# Mutational series of a minibinder against an MXAN-0049 domain immunity protein

The target was the Immunity MXAN-0049 protein domain-containing protein from Eubacteriales.

Target sequence: MKYYKLIYDYENDDDFIGSLAKETFGVDQYDVTKGELVKGWNDNISFIYNPDEGNVYSDYLSNNYGWFTVSKKFQQEMKEVVQNSVQYLPIKIINSKNNGEELNYKVANVITVIDALDLDNSVYDIFELDDEKIFSVEKYALKKNIVDGYNIFKLKDDTIPIFVSEKFKNIIDNSKMTGFRFLEVRVV

Starting binder sequence: SAKELLKILIDAINSKEQVSEKQTKKIVKIQKKYITEKQREKIIEILKELASKNPELADLYIEELEK

Predicted starting complex, target first:
Amino acid sequence: MKYYKLIYDYENDDDFIGSLAKETFGVDQYDVTKGELVKGWNDNISFIYNPDEGNVYSDYLSNNYGWFTVSKKFQQEMKEVVQNSVQYLPIKIINSKNNGEELNYKVANVITVIDALDLDNSVYDIFELDDEKIFSVEKYALKKNIVDGYNIFKLKDDTIPIFVSEKFKNIIDNSKMTGFRFLEVRVV
Amino acid sequence: SAKELLKILIDAINSKEQVSEKQTKKIVKIQKKYITEKQREKIIEILKELASKNPELADLYIEELEK
């Protein structure tokens, strides 16, 4: 089975909404990139957009926090494939011109973390910042026997990127969901 | 945090992805106020080392960090 790094489709986003954090009630941008369950979420967390700069909603909604923010269609269509790997966190999307609120979008916090990074077959460098190591991975290789059976997950020790199965990708493509791009990764 | 900002920028450079200039500027503009000047300078140093992989994107990030 093929696996992919999931990213926002910034090549085909000319008309798509790009949102900016407006009020986050002290939630750090990186609280939803750690692969950990978020506690104490405030349902009034909001993002705002300027419709003159983009007025079409995509199913993966762009934002300046890089949060994996998804439409109701995604939430419904992907339910069986994501199961318990995703914690959905409500947000408000506000139109800056008329203050209209869109309430059906949620951050999909990926909380399934697996030790699947195969460094021996990956192309990477290591940098240090504040005595912490940061992996610069140019080409990901994943351990086949670890990823088997997972459809959406993060990597232990490298929790910012999201990885998905071919099953996940096929549902997105067949449903014509917008804003997604998939970069195939090696499975060894 | 400075580590997570750096990782986001590194991943964008390494994936050979094109990232919207508008989105990139917004990410850096917000995040640089949560890092120290010393952290910012180190991030710029690392981006310069990576620049050959995606010079246009690396230069864009560096320019935004230096504003």

All structures were computed, and every statement about binding is a prediction from a modelled interface, not a measurement.

## Q to Y at position 31

In the starting design, which served as the first lead, Q31 of helix 2 hydrogen-bonded to target Q29 and Y30 and lay against Y30. Once it was mutated to Y, the binder was predicted to grip the target about as tightly as before. Y31 gave up both hydrogen bonds and rested on target N64, a contact that may have offset the loss. The mutation was not kept.

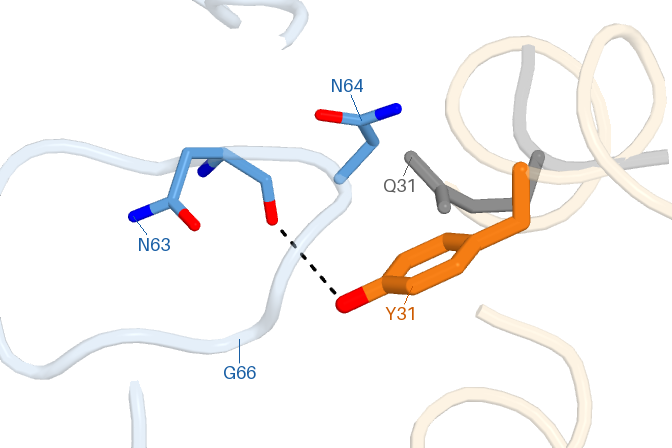
Q to Y at position 31 near target N63, N64 and G66, with the old binder overlaid on the new pose (old side chain gray, new orange, target residues blue). These views use one predicted model apiece and draw its polar contacts as dashes; some don't hold up in repeat predictions, and the text doesn't count them.

## N to R at position 14

Binder N14, in helix 1, hydrogen-bonded to target S136 and touched V137 and E138. Following mutation to R, the complex was predicted to be about equally stable, and the lead was unchanged. R14 formed salt bridges with target D125 and E138, but binder K53 lost its bridge to D125, suggesting that charge pairing was largely redistributed.

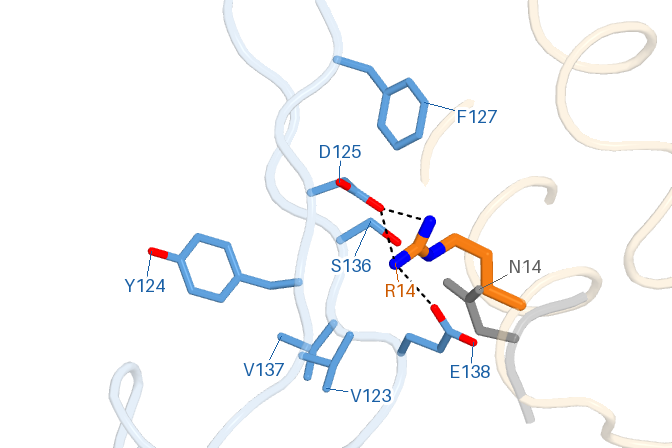
N to R at position 14, with target D125, S136, V137 and E138.

## I to W at position 10

Binder I10, in helix 1, packed against target F127 and S136. The variant with W here was predicted to bind less tightly than the current lead and was dropped. It could not be placed reliably on the target, so its contacts are unknown; the indole may have been too bulky for the site.

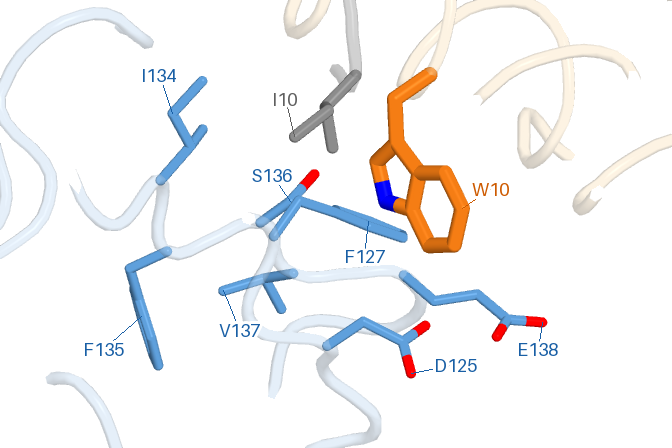
I to W at position 10, with target D125, F127, I134 and S136.

## I to N at position 10

The same I10, lying on target F127 and S136, was next mutated to N. With this change, the binder was expected to hold the target more loosely than the current lead, and I10 stayed. No dependable binding geometry emerged, although a small polar amide would plausibly offer too little surface for packing.

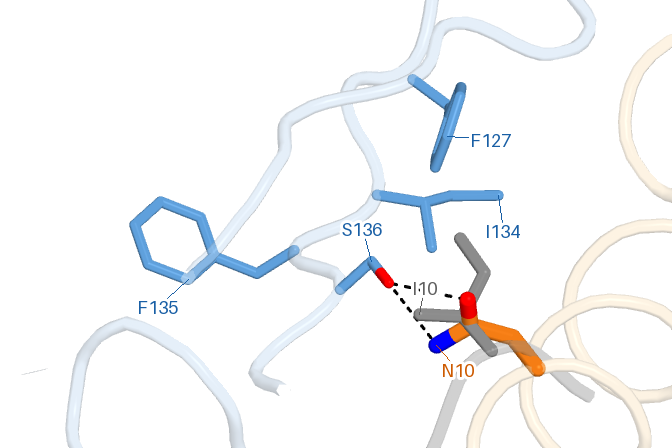
I to N at position 10, with target F127, I134, F135 and S136.

## Q to E at position 39

Binder Q39, in helix 3, touched target D130 and hydrogen-bonded to it. Following mutation to E, the modelled complex was about as stable as that of the current lead, which was retained. E39 lost the bond and placed a negative charge near D130. The lack of a clear penalty suggests that this loop contact contributed little.

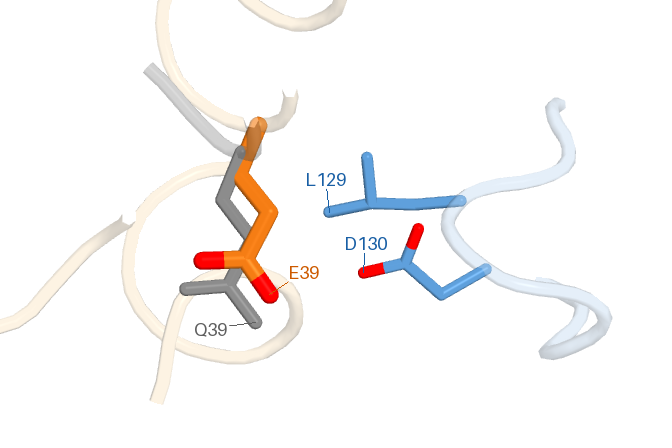
Q to E at position 39, with target L129 and D130.

## K to H at position 22

Binder K22, in helix 2, formed a salt bridge with target E53 and a hydrogen bond to its backbone. The H variant was computed to bind about as tightly as the current lead and was not adopted. H22 made no persistent contact with the target, so the pairing with E53 appeared dispensable.

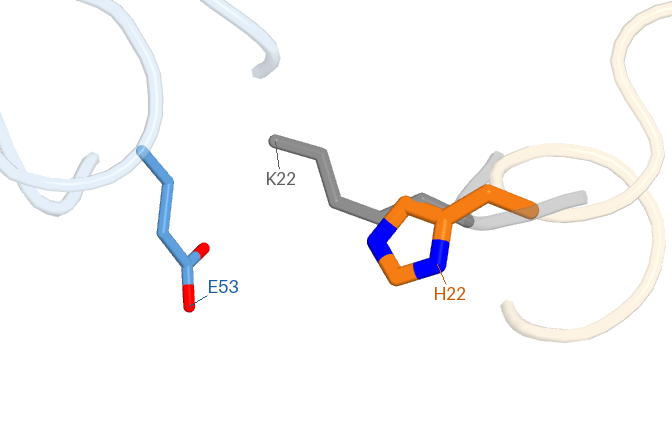
K to H at position 22, with target E53.

## I to H at position 10

Binder I10, the helix 1 neighbour of target F127 and S136, was mutated to H. The resulting binder was predicted to grip about as firmly as the current lead, which remained in place. In a shifted pose, H10 hydrogen-bonded to target D125 and S136 and packed against both, as well as F127 and E138. Its compact ring may have preserved packing while finding partners for its polar atoms.

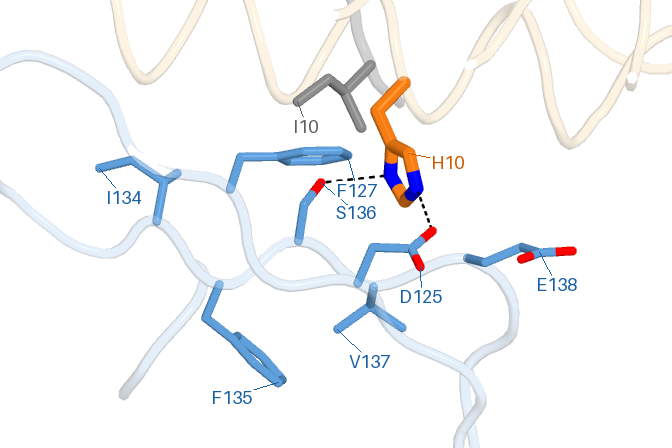
I to H at position 10, with target D125, F127, S136 and E138.

## L to W at position 50

Binder L50, in helix 3, rested on target F127. After mutation to W, the predicted stability of the complex was essentially unchanged, and L50 was kept. W50 still touched F127 and also reached D125. Packing was lost elsewhere, including that of binder N14 on target V137, which may have cancelled any benefit of the larger ring.

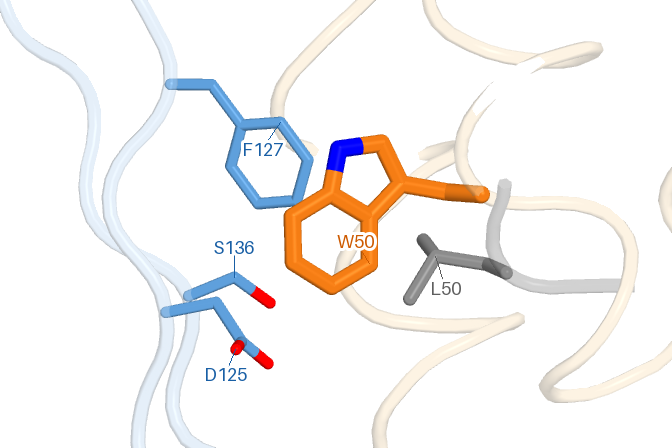
L to W at position 50, with target D125, F127 and S136.

## S to F at position 1

The binder's N-terminal S1 only grazed target D28 and Y30. The F variant was predicted to bind about as well as the current lead and was set aside. F1 packed against target Q29 and Y65, while binder I8 and I10 lost contact with target I160 and F127, respectively. Helix 1 seemed to trade one set of contacts for another.

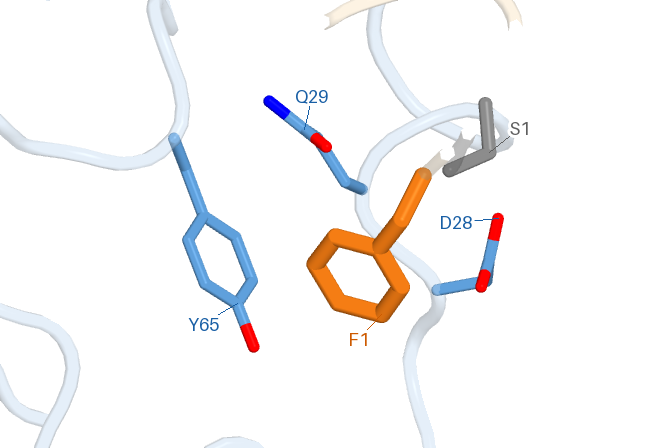
S to F at position 1 near target D28, Q29 and Y65, with the old binder overlaid on the new pose.

## I to T at position 8

Binder I8, in helix 1, lay against target Y30 and I160. Once it was mutated to T, the binder was predicted to grip the target more tightly, and this variant became the current lead. T8 itself had no lasting target contact, but binder K3 gained packing and a hydrogen bond with target Y30, and the binder's S1 backbone bonded to target Q29. The benefit was probably indirect, with the smaller side chain letting the helix settle differently.

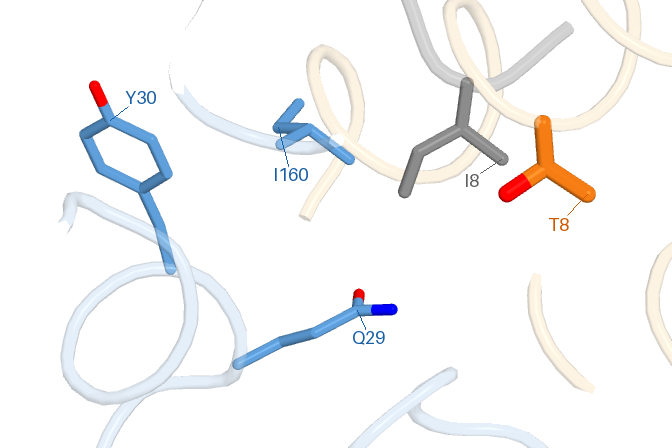
I to T at position 8, with target Q29, Y30 and I160.

## L to F at position 6

In the lead carrying T8, L6 of helix 1 contacted target L129 and I134. Following mutation to F, the complex was predicted to be less stable, so L6 was retained. F6 kept both partners and added target F127, but the pose moved and the recently gained bonds from binder S1 and K3 disappeared. Accommodating the ring may have cost more than its extra packing returned.

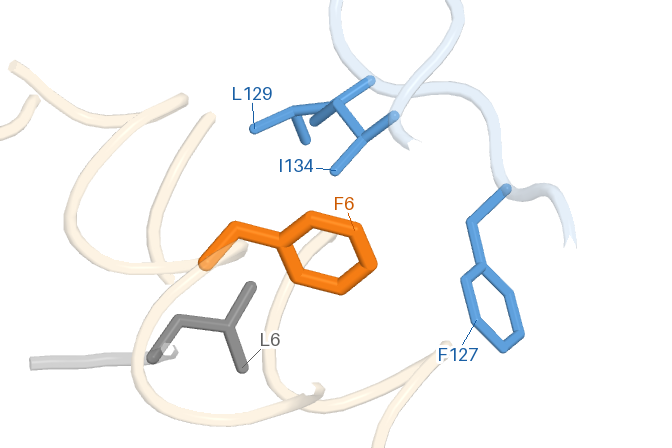
L to F at position 6, with target F127, L129 and I134.

## I to R at position 10

In the current lead, binder I10 packed against target S136. The R variant was predicted to bind far less tightly and was discarded. Its placement was too uncertain to assign contacts. Taken with W, N and H, the result suggests that this site suited a medium-sized side chain able to pack, and poorly accommodated a long, charged one.

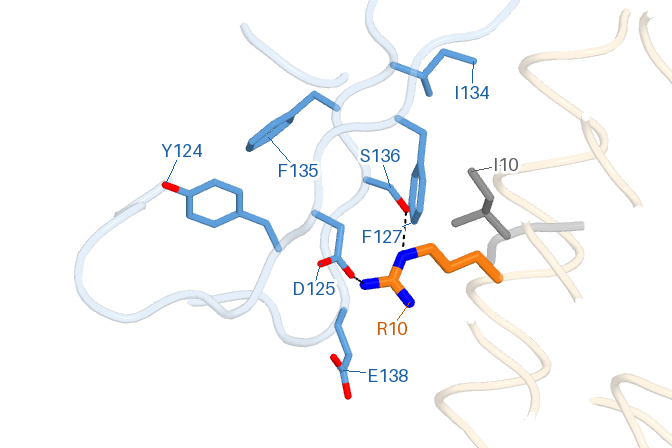
I to R at position 10, with target D125, F127, S136 and E138.

## E to R at position 4

Binder E4, in helix 1, touched target Q29, Y30, T33 and I160 and hydrogen-bonded to T33. With R in its place, the binder was expected to grip more loosely than the current lead, and E4 stayed. R4 bonded to the backbone of target Y65 and G66 and still touched Q29 and I160, but left Y30 and T33. The new bonds apparently did not compensate for that departure.

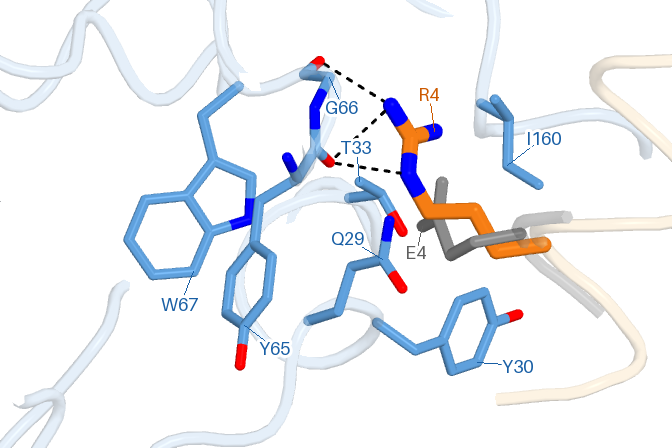
E to R at position 4, with target Q29, Y30, T33, Y65, G66 and I160.

## I to M at position 27

In the current lead, binder I27 of helix 2 made only glancing contact with target Y10. Following mutation to M, the complex was predicted to be far more stable, and this variant became the lead. M27 packed against target Q29 and N64. Helix 1 also adjusted: binder T8 hydrogen-bonded to target Y30 and binder K7 regained target I134, while the S1 and K3 hydrogen bonds were lost. The longer, flexible methionine probably reached a surface that branched isoleucine fitted less well.

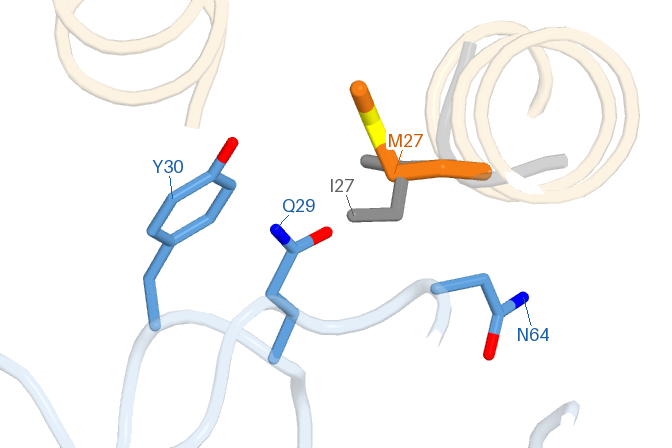
I to M at position 27 near target Q29, Y30 and N64, with the old binder overlaid on the new pose.

## K to E at position 26

Binder K26, in helix 2, lay on target L20 in the lead carrying T8 and M27. The E variant was computed to bind more tightly and was carried forward. E26 touched the same L20, so local contacts did not explain the gain. Elsewhere, binder D11 formed a salt bridge with target K5 and binder I30 met target Y65, while binder K7 lost its bridge to target D158. The charge reversal may have acted through these wider adjustments.

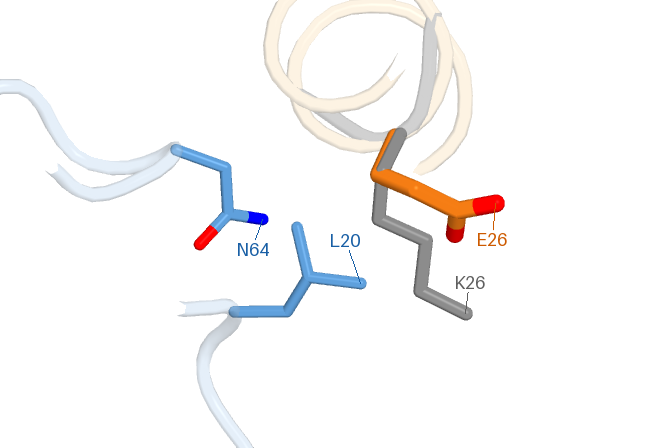
K to E at position 26, with target L20 and N64.

## Q to M at position 18

Binder Q18, in the loop after helix 1, lightly brushed target Y10 and E11. Once it was mutated to M, the binder was predicted to hold the target about as tightly as the current lead, and Q18 was kept. M18 packed against target E11, but a nonpolar contact with a charged loop residue probably added little.

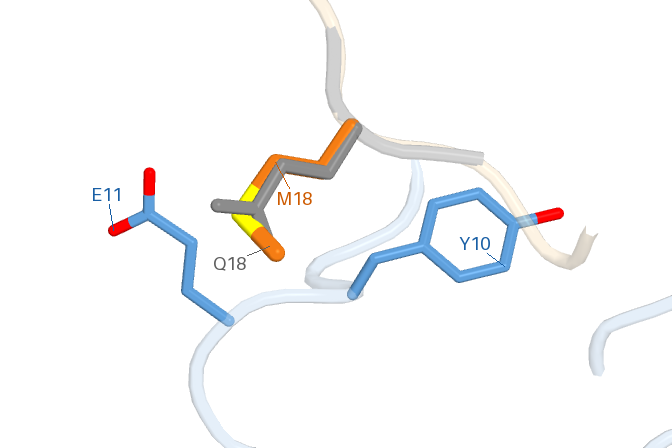
Q to M at position 18, with target Y10 and E11.

## Final design and target preferences

The best design combined I to T at position 8, K to E at position 26 and I to M at position 27. It was predicted to bind far more tightly than the start, with a confidently modelled interface.

Final binder sequence: SAKELLKTLIDAINSKEQVSEKQTKEMVKIQKKYITEKQREKIIEILKELASKNPELADLYIEELEK

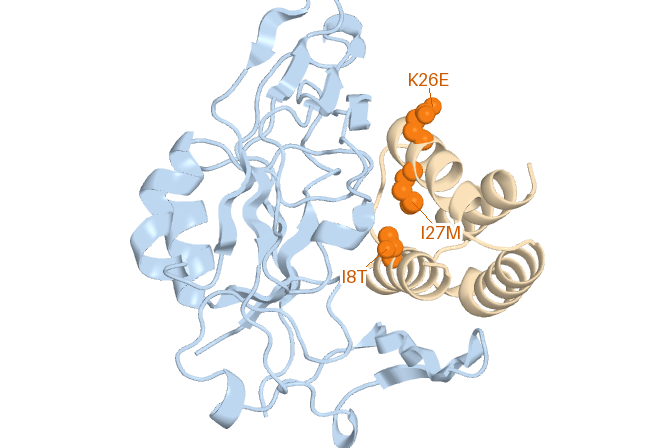
The final complex, with the target in pale blue, the binder in pale orange and side chains differing from the start as orange spheres.

The predictions favored a binder that covered target F127, L129, I134 and S136 with aliphatic side chains at positions 6, 10, 46 and 50, flanked by hydrogen bonds from N14 and salt bridges from K53. Around target Y30 and N64, they favored a small hydroxyl-bearing residue at binder position 8, E over R at 4 and, most strongly, a flexible methionine at 27. E was preferred to K at 26, beside target L20.

Binder position 10 was sensitive, accepting I or H, whereas the substitutions tried at 1, 14, 18, 22, 31, 39 and 50 made little predicted difference. The predictions argued against W, N and especially R at position 10, an aromatic F at 6 and a charge reversal to R at 4.